# Side-chain swaps in a nanobody modelled against ribosomal protein bS18

The starting design was a 122-residue nanobody (VHH) that could not be placed with confidence on its target, the small ribosomal subunit protein bS18 from Pseudomonadota. All structures and binding effects described here were computed, and none were measured.

Target: MARDMFKRRRYCRFSAEGIKQVDYKDVDLLKDFINENGKIIPARITGTKAKYQRQLTTAVKRARFLALLPYTDKH

Starting design: QVQLVESGGGSAQPGGSLRLSCAVSGSIRKLKSVGWFRQAPGKQRELVARILKSRDSTNYADSVKGRFTISRDNGWNTVYLQSNSLKPEDSAVYYCNVLSSGLYPYEIDDYWGQGTQVTVSS

Residues are numbered sequentially along each chain, without an antibody numbering scheme. Each candidate was made from, and compared with, the parent sequence, meaning the best design up to that point. All swaps were in the binder.

## 1. L52K

The predicted interaction between the target and the L52K variant was essentially unaffected. Neither leucine nor lysine at this CDR2 position gave a reliable pose, so no contacts could be compared. The swap was not kept.

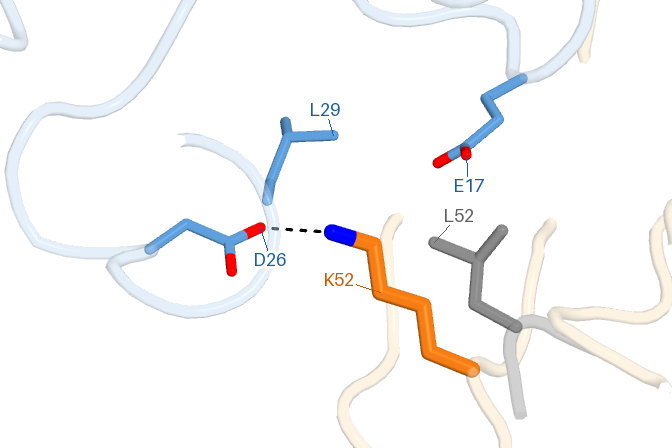
L52K near target E17, D26 and L29, with the old side chain gray, the new one orange and target residues blue. In every panel, a dashed line is a polar contact in that particular model; the text counts only contacts that most of the models share.

## 2. Y106A

Carrying Y106A, the binder was impaired in predicted binding. The swap removed an aromatic ring from CDR3, but with both poses uncertain, no lost contact could be identified. Y106 stayed.

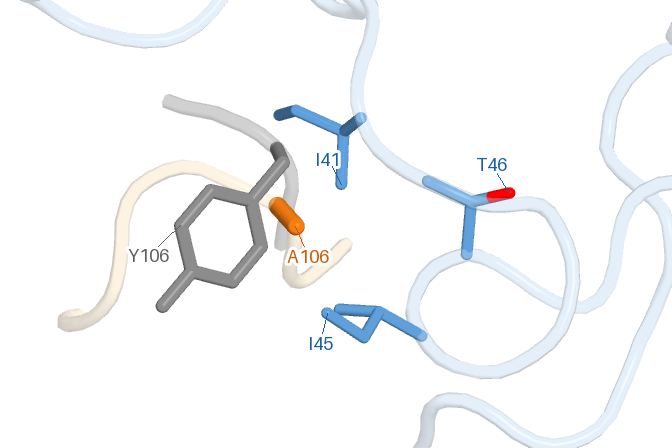
Y106A near target I41, I45 and T46, with the old binder laid onto the new pose.

## 3. L99F and I108P

After L99F and I108P, the computed affinity was lower. One swap enlarged a CDR3 side chain and the other constrained the loop's backbone. The pose remained unresolved and their effects could not be separated, so both were dropped.

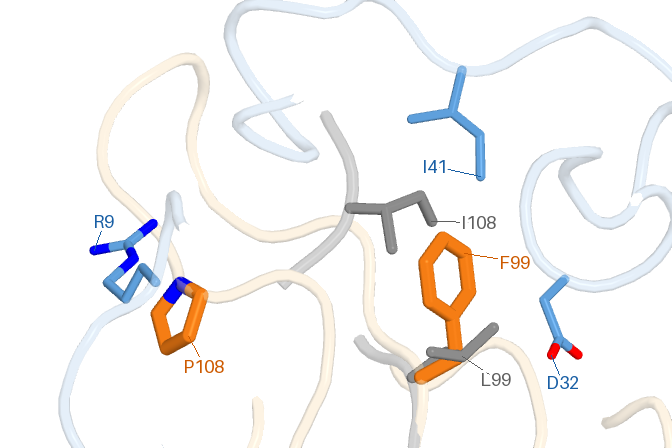
L99F and I108P with target R9, D32 and I41, the old binder laid onto the new pose.

## 4. Y106E

The model suggested that Y106E left affinity lower than before, again without a dependable pose. Since alanine had also done poorly, the position may have needed a large, mostly nonpolar side chain. Tyrosine was retained.

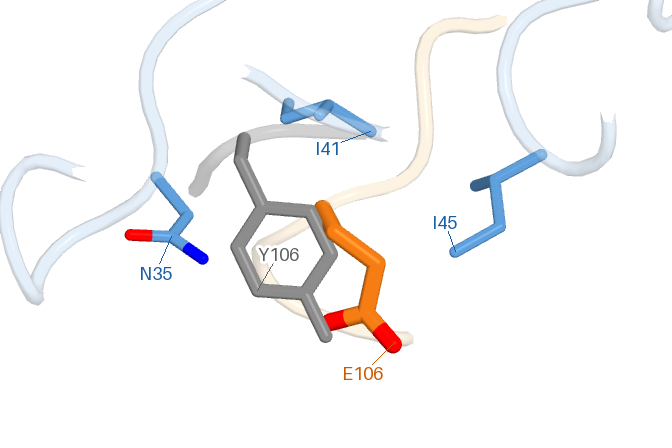
Y106E near target N35, I41 and I45, with the old binder laid onto the new pose.

## 5. Y106F and I108H

The Y106F/I108H variant was expected to bind less tightly than the parent sequence. It lost a hydroxyl at one CDR3 site and gained a polar ring at the other. No reliable contacts were available to explain the decline, and neither swap was kept.

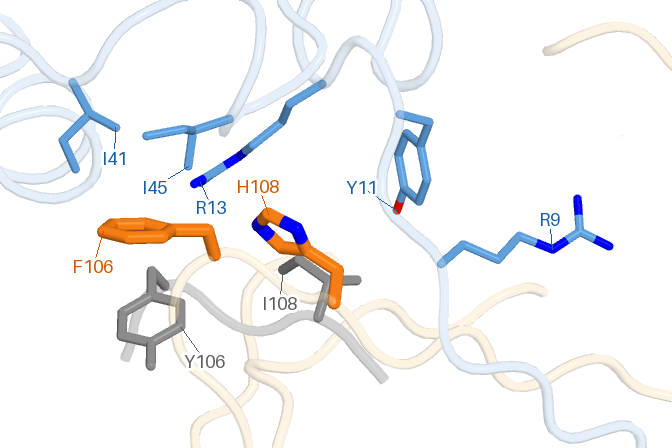
Y106F and I108H with target R9, Y11, R13, I41 and I45, the old binder laid onto the new pose.

## 6. E107Y

The modelled interaction between the target and the E107Y variant suffered. Removing an acid from CDR3 may have been costly against an arginine-rich target, although the uncertain pose could not confirm this. E107 stayed.

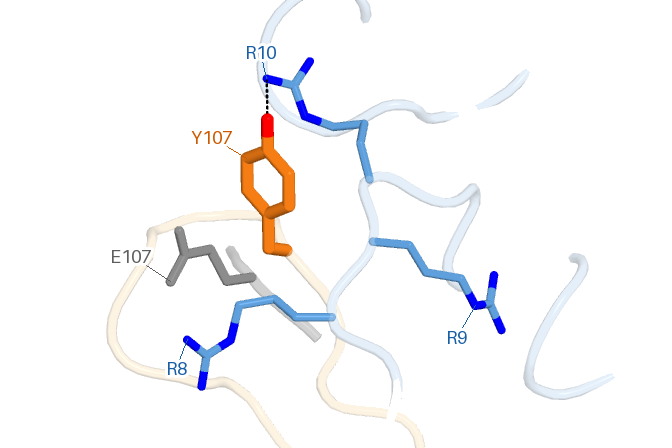
E107Y near target R8, R9 and R10, with the old binder laid onto the new pose.

## 7. D110E

Carrying D110E, the binder was greatly improved in predicted binding, and a confident pose appeared. In CDR3, E110 formed salt bridges with target R8 and R10, packed against R10 and made a backbone-to-backbone hydrogen bond with R8. Glutamate has the same charge as aspartate but one more methylene, so the added reach probably let it engage both arginines. This candidate became the parent sequence.

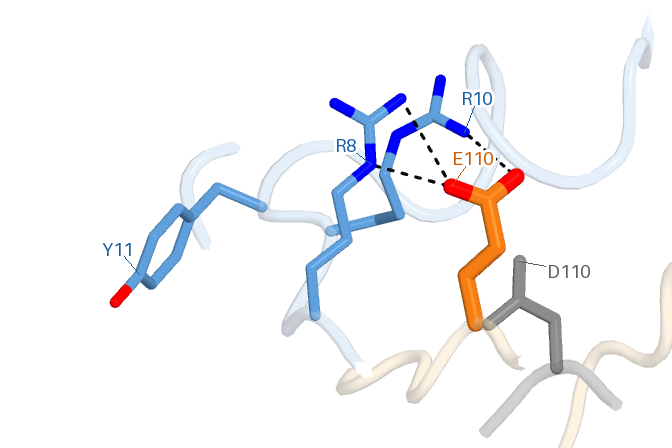
D110E with target R8, R10 and Y11.

## 8. L103R and E110D

After L103R and E110D, the predicted affinity was lower. CDR3 position 103 made no lasting contact as either residue, while the restored D110 only grazed target R8 and Y11, without the glutamate's salt bridges or backbone bond.

The pose shifted: binder K32 gained packing on target E17, but binder R50 lost its hydrogen bond to the E17 backbone and binder E107 lost its packing and salt bridge with target R9. This fitted a need for the longer acid, though L103R may have contributed. Both swaps were discarded.

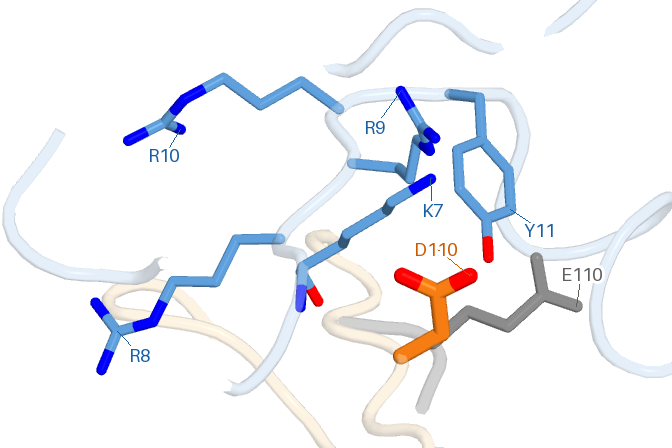
E110D with target K7, R8, R9, R10 and Y11.

## 9. Y106W

The model suggested that Y106W left affinity lower than before. Tyrosine and tryptophan both packed on target F33, I41, I45 and T46, a largely hydrophobic patch suited to an aromatic ring. The unchanged contacts did not explain the loss, though the larger indole may have fitted less well. Y106 was retained.

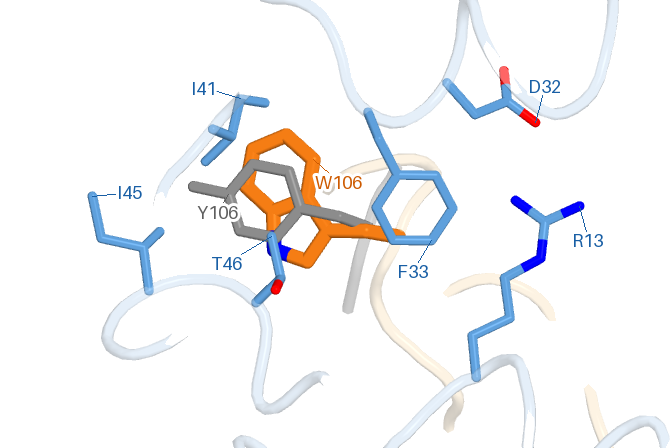
Y106W with target R13, D32, F33, I41, I45 and T46.

## 10. R55M and I108V

The R55M/I108V variant was expected to bind more tightly than the parent sequence. In CDR2, R55 had only brushed target D23 and D26, whereas M55 packed on D26 and neighbouring binder S54 gained a hydrogen bond to it. In CDR3, V108 preserved the isoleucine's backbone bond with target R10 and its packing on R10, R13 and A16.

The new contacts suggested a better-seated CDR2, but neither swap was tested alone. Both were carried forward.

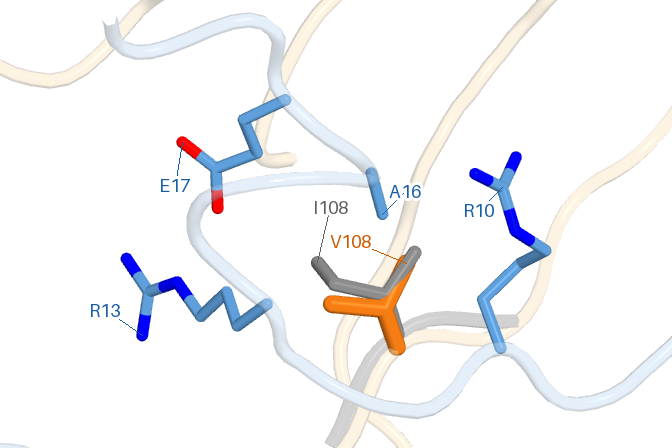
I108V with target R10, R13, A16 and E17.

## 11. D109P

The predicted interaction between the target and the D109P variant suffered severely. In CDR3, D109 had packed on and formed salt bridges with target K7 and R9, whereas proline made no persistent contact.

The binder shifted, losing the E107 contacts with target R9 and the R50 bond to the target E17 backbone. New hydrogen bonds from binder S33 and N59 to E17, and packing of binder L52 on target I19, did not compensate. Proline restricts the backbone and lacks an amide hydrogen, so it may have distorted the loop. It was rejected.

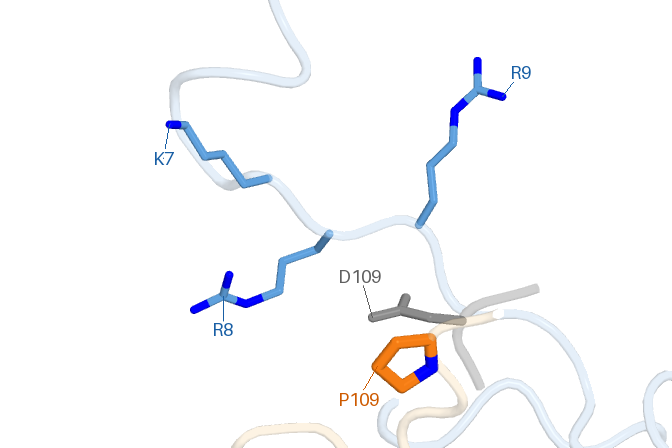
D109P with target K7, R8 and R9.

## 12. R50M and Y106F

Carrying R50M and Y106F, the binder was heavily impaired in predicted binding. In CDR2, M50 still packed on target E17 but could not reproduce the arginine's hydrogen bonds to the A16 and E17 backbone. F106 kept the tyrosine's packing and added a backbone bond with target D32.

As the pose moved, binder L47, L52 and N59 gained contacts along target E17 to I19, while binder E107 lost target R9 and binder V108 lost its backbone bond with target R10. Losing the arginine was a plausible cause, but the swaps were not separated. Neither was kept.

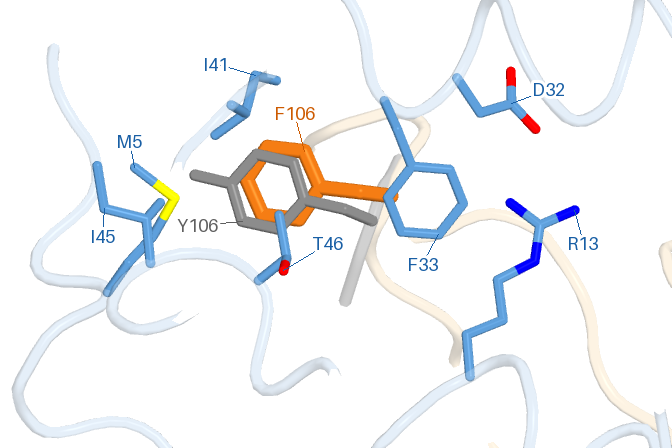
Y106F with target M5, R13, D32, F33, I41, I45 and T46.

## 13. D109Y

After D109Y, the computed affinity was about the same. Tyrosine gave up the salt bridges with target K7 and R9 but still packed on both. The charge therefore seemed dispensable, and proline's effect more likely reflected backbone shape or lost packing. The parent sequence kept D109.

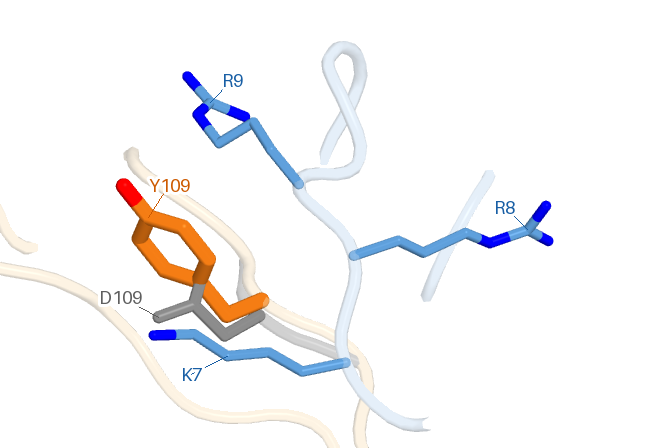
D109Y with target K7, R8 and R9.

## 14. V108G

The model suggested that V108G left affinity far lower than before, and the pose became unreliable. V108 had packed on target R10, R13 and A16 while bonding to the R10 backbone. Glycine removed the side chain and added flexibility, both of which could have unseated CDR3. Valine stayed.

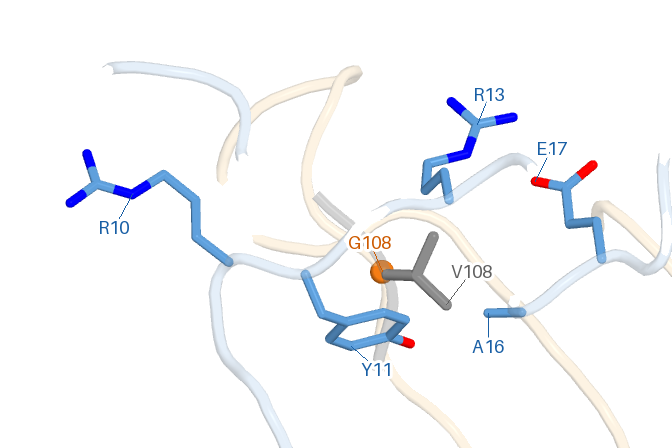
V108G with target R10, Y11, R13, A16 and E17.

## 15. P105I

The P105I variant was expected to bind much less tightly than the parent sequence, and it had no dependable pose. P105 had packed on target D32 and accepted a backbone hydrogen bond from target R13. Its ring probably held CDR3 in a shape that supported these contacts and positioned the adjacent Y106. Proline was retained.

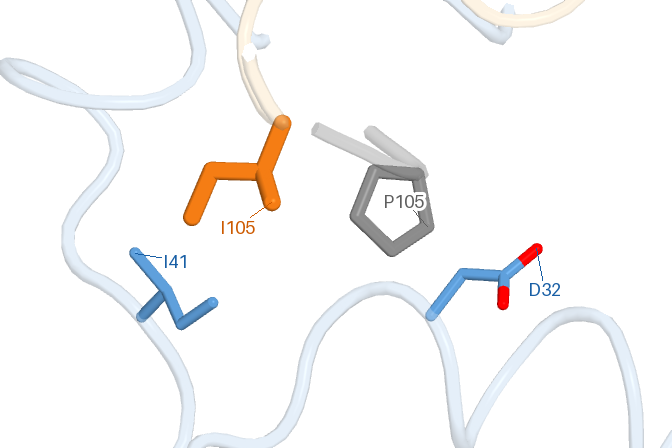
P105I near target D32 and I41, with the variant laid onto the earlier design's pose.

## 16. K32L

The modelled interaction between the target and the K32L variant benefited. In CDR1, binder K32 had formed a salt bridge with target D32, but it also packed on target R13, bringing two positive charges together. Leucine kept the R13 packing, and binder L52 gained packing on target I19. Relief of the repulsion apparently outweighed the lost salt bridge. This candidate became the parent sequence.

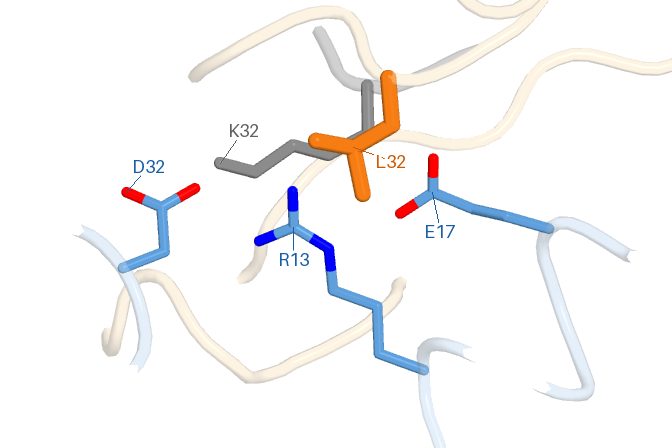
Binder K32L with target R13, E17 and D32.

## 17. N59Y

Carrying N59Y, the binder was impaired in predicted binding. In CDR2, N59 had scarcely reached target G18, whereas tyrosine packed on I19. Binder S33 gained a hydrogen bond to target E17 and binder M55 packed on target K25, but binder R50 lost its bond to the target A16 backbone. That bond may have been worth more than the added contacts. The swap was dropped.

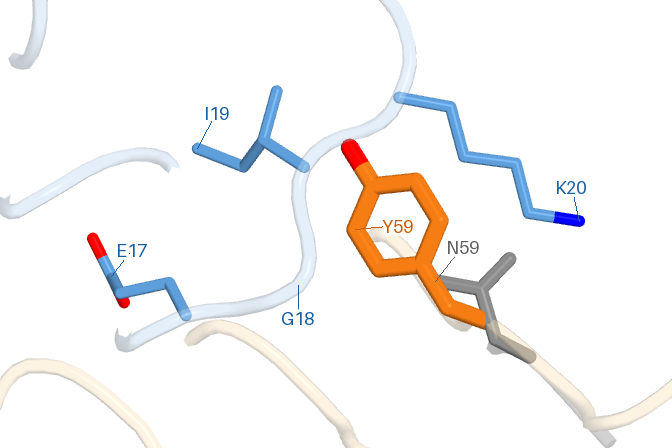
N59Y with target E17, G18, I19 and K20.

## The final design and what the target favored

The best design was candidate 16, carrying K32L, R55M, I108V and D110E. It had a confidently modelled interface and was predicted to bind far better than the starting design.

Final design: QVQLVESGGGSAQPGGSLRLSCAVSGSIRKLLSVGWFRQAPGKQRELVARILKSMDSTNYADSVKGRFTISRDNGWNTVYLQSNSLKPEDSAVYYCNVLSSGLYPYEVDEYWGQGTQVTVSS

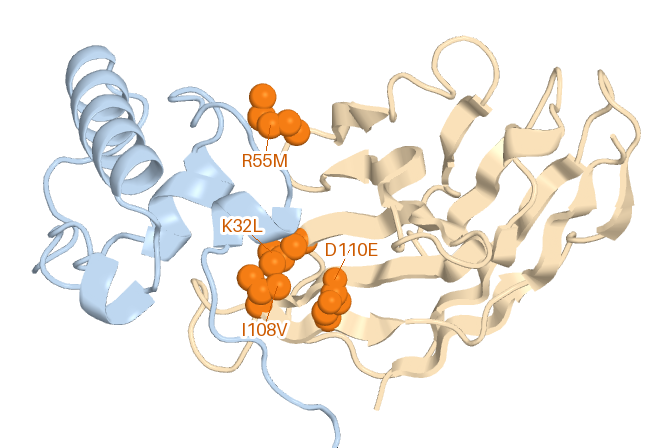
The final complex, with the target pale blue, the binder pale orange and side chains that differ from the start shown as orange spheres.

In CDR3, the predictions favored proline at 105 against target R13 and D32, tyrosine at 106 on the F33/I41/I45/T46 patch, and a branched aliphatic residue at 108 against R13 and A16. They also favored glutamate at 107 and 110, which paired with target R8 to R10 in intermediate models, although those pairs were not among the final model's main contacts. Position 109 accepted aspartate or tyrosine.

Elsewhere, the favored arrangement had binder R50 hydrogen-bonded to the target A16/E17 backbone, with binder L52 and L99 packed around E17, and binder S54 and M55 on target D26. Leucine was preferred to lysine at binder position 32 beside target R13, although binder K30 remained near that arginine while forming a salt bridge with target D32.

The predictions argued against glycine at 108, proline at 109, the shorter acid at 110, and replacing P105 or Y106. Additional contacts were no guarantee of improvement: every candidate that lost one of R50's hydrogen bonds to the target backbone was predicted to bind less well, whatever it gained elsewhere.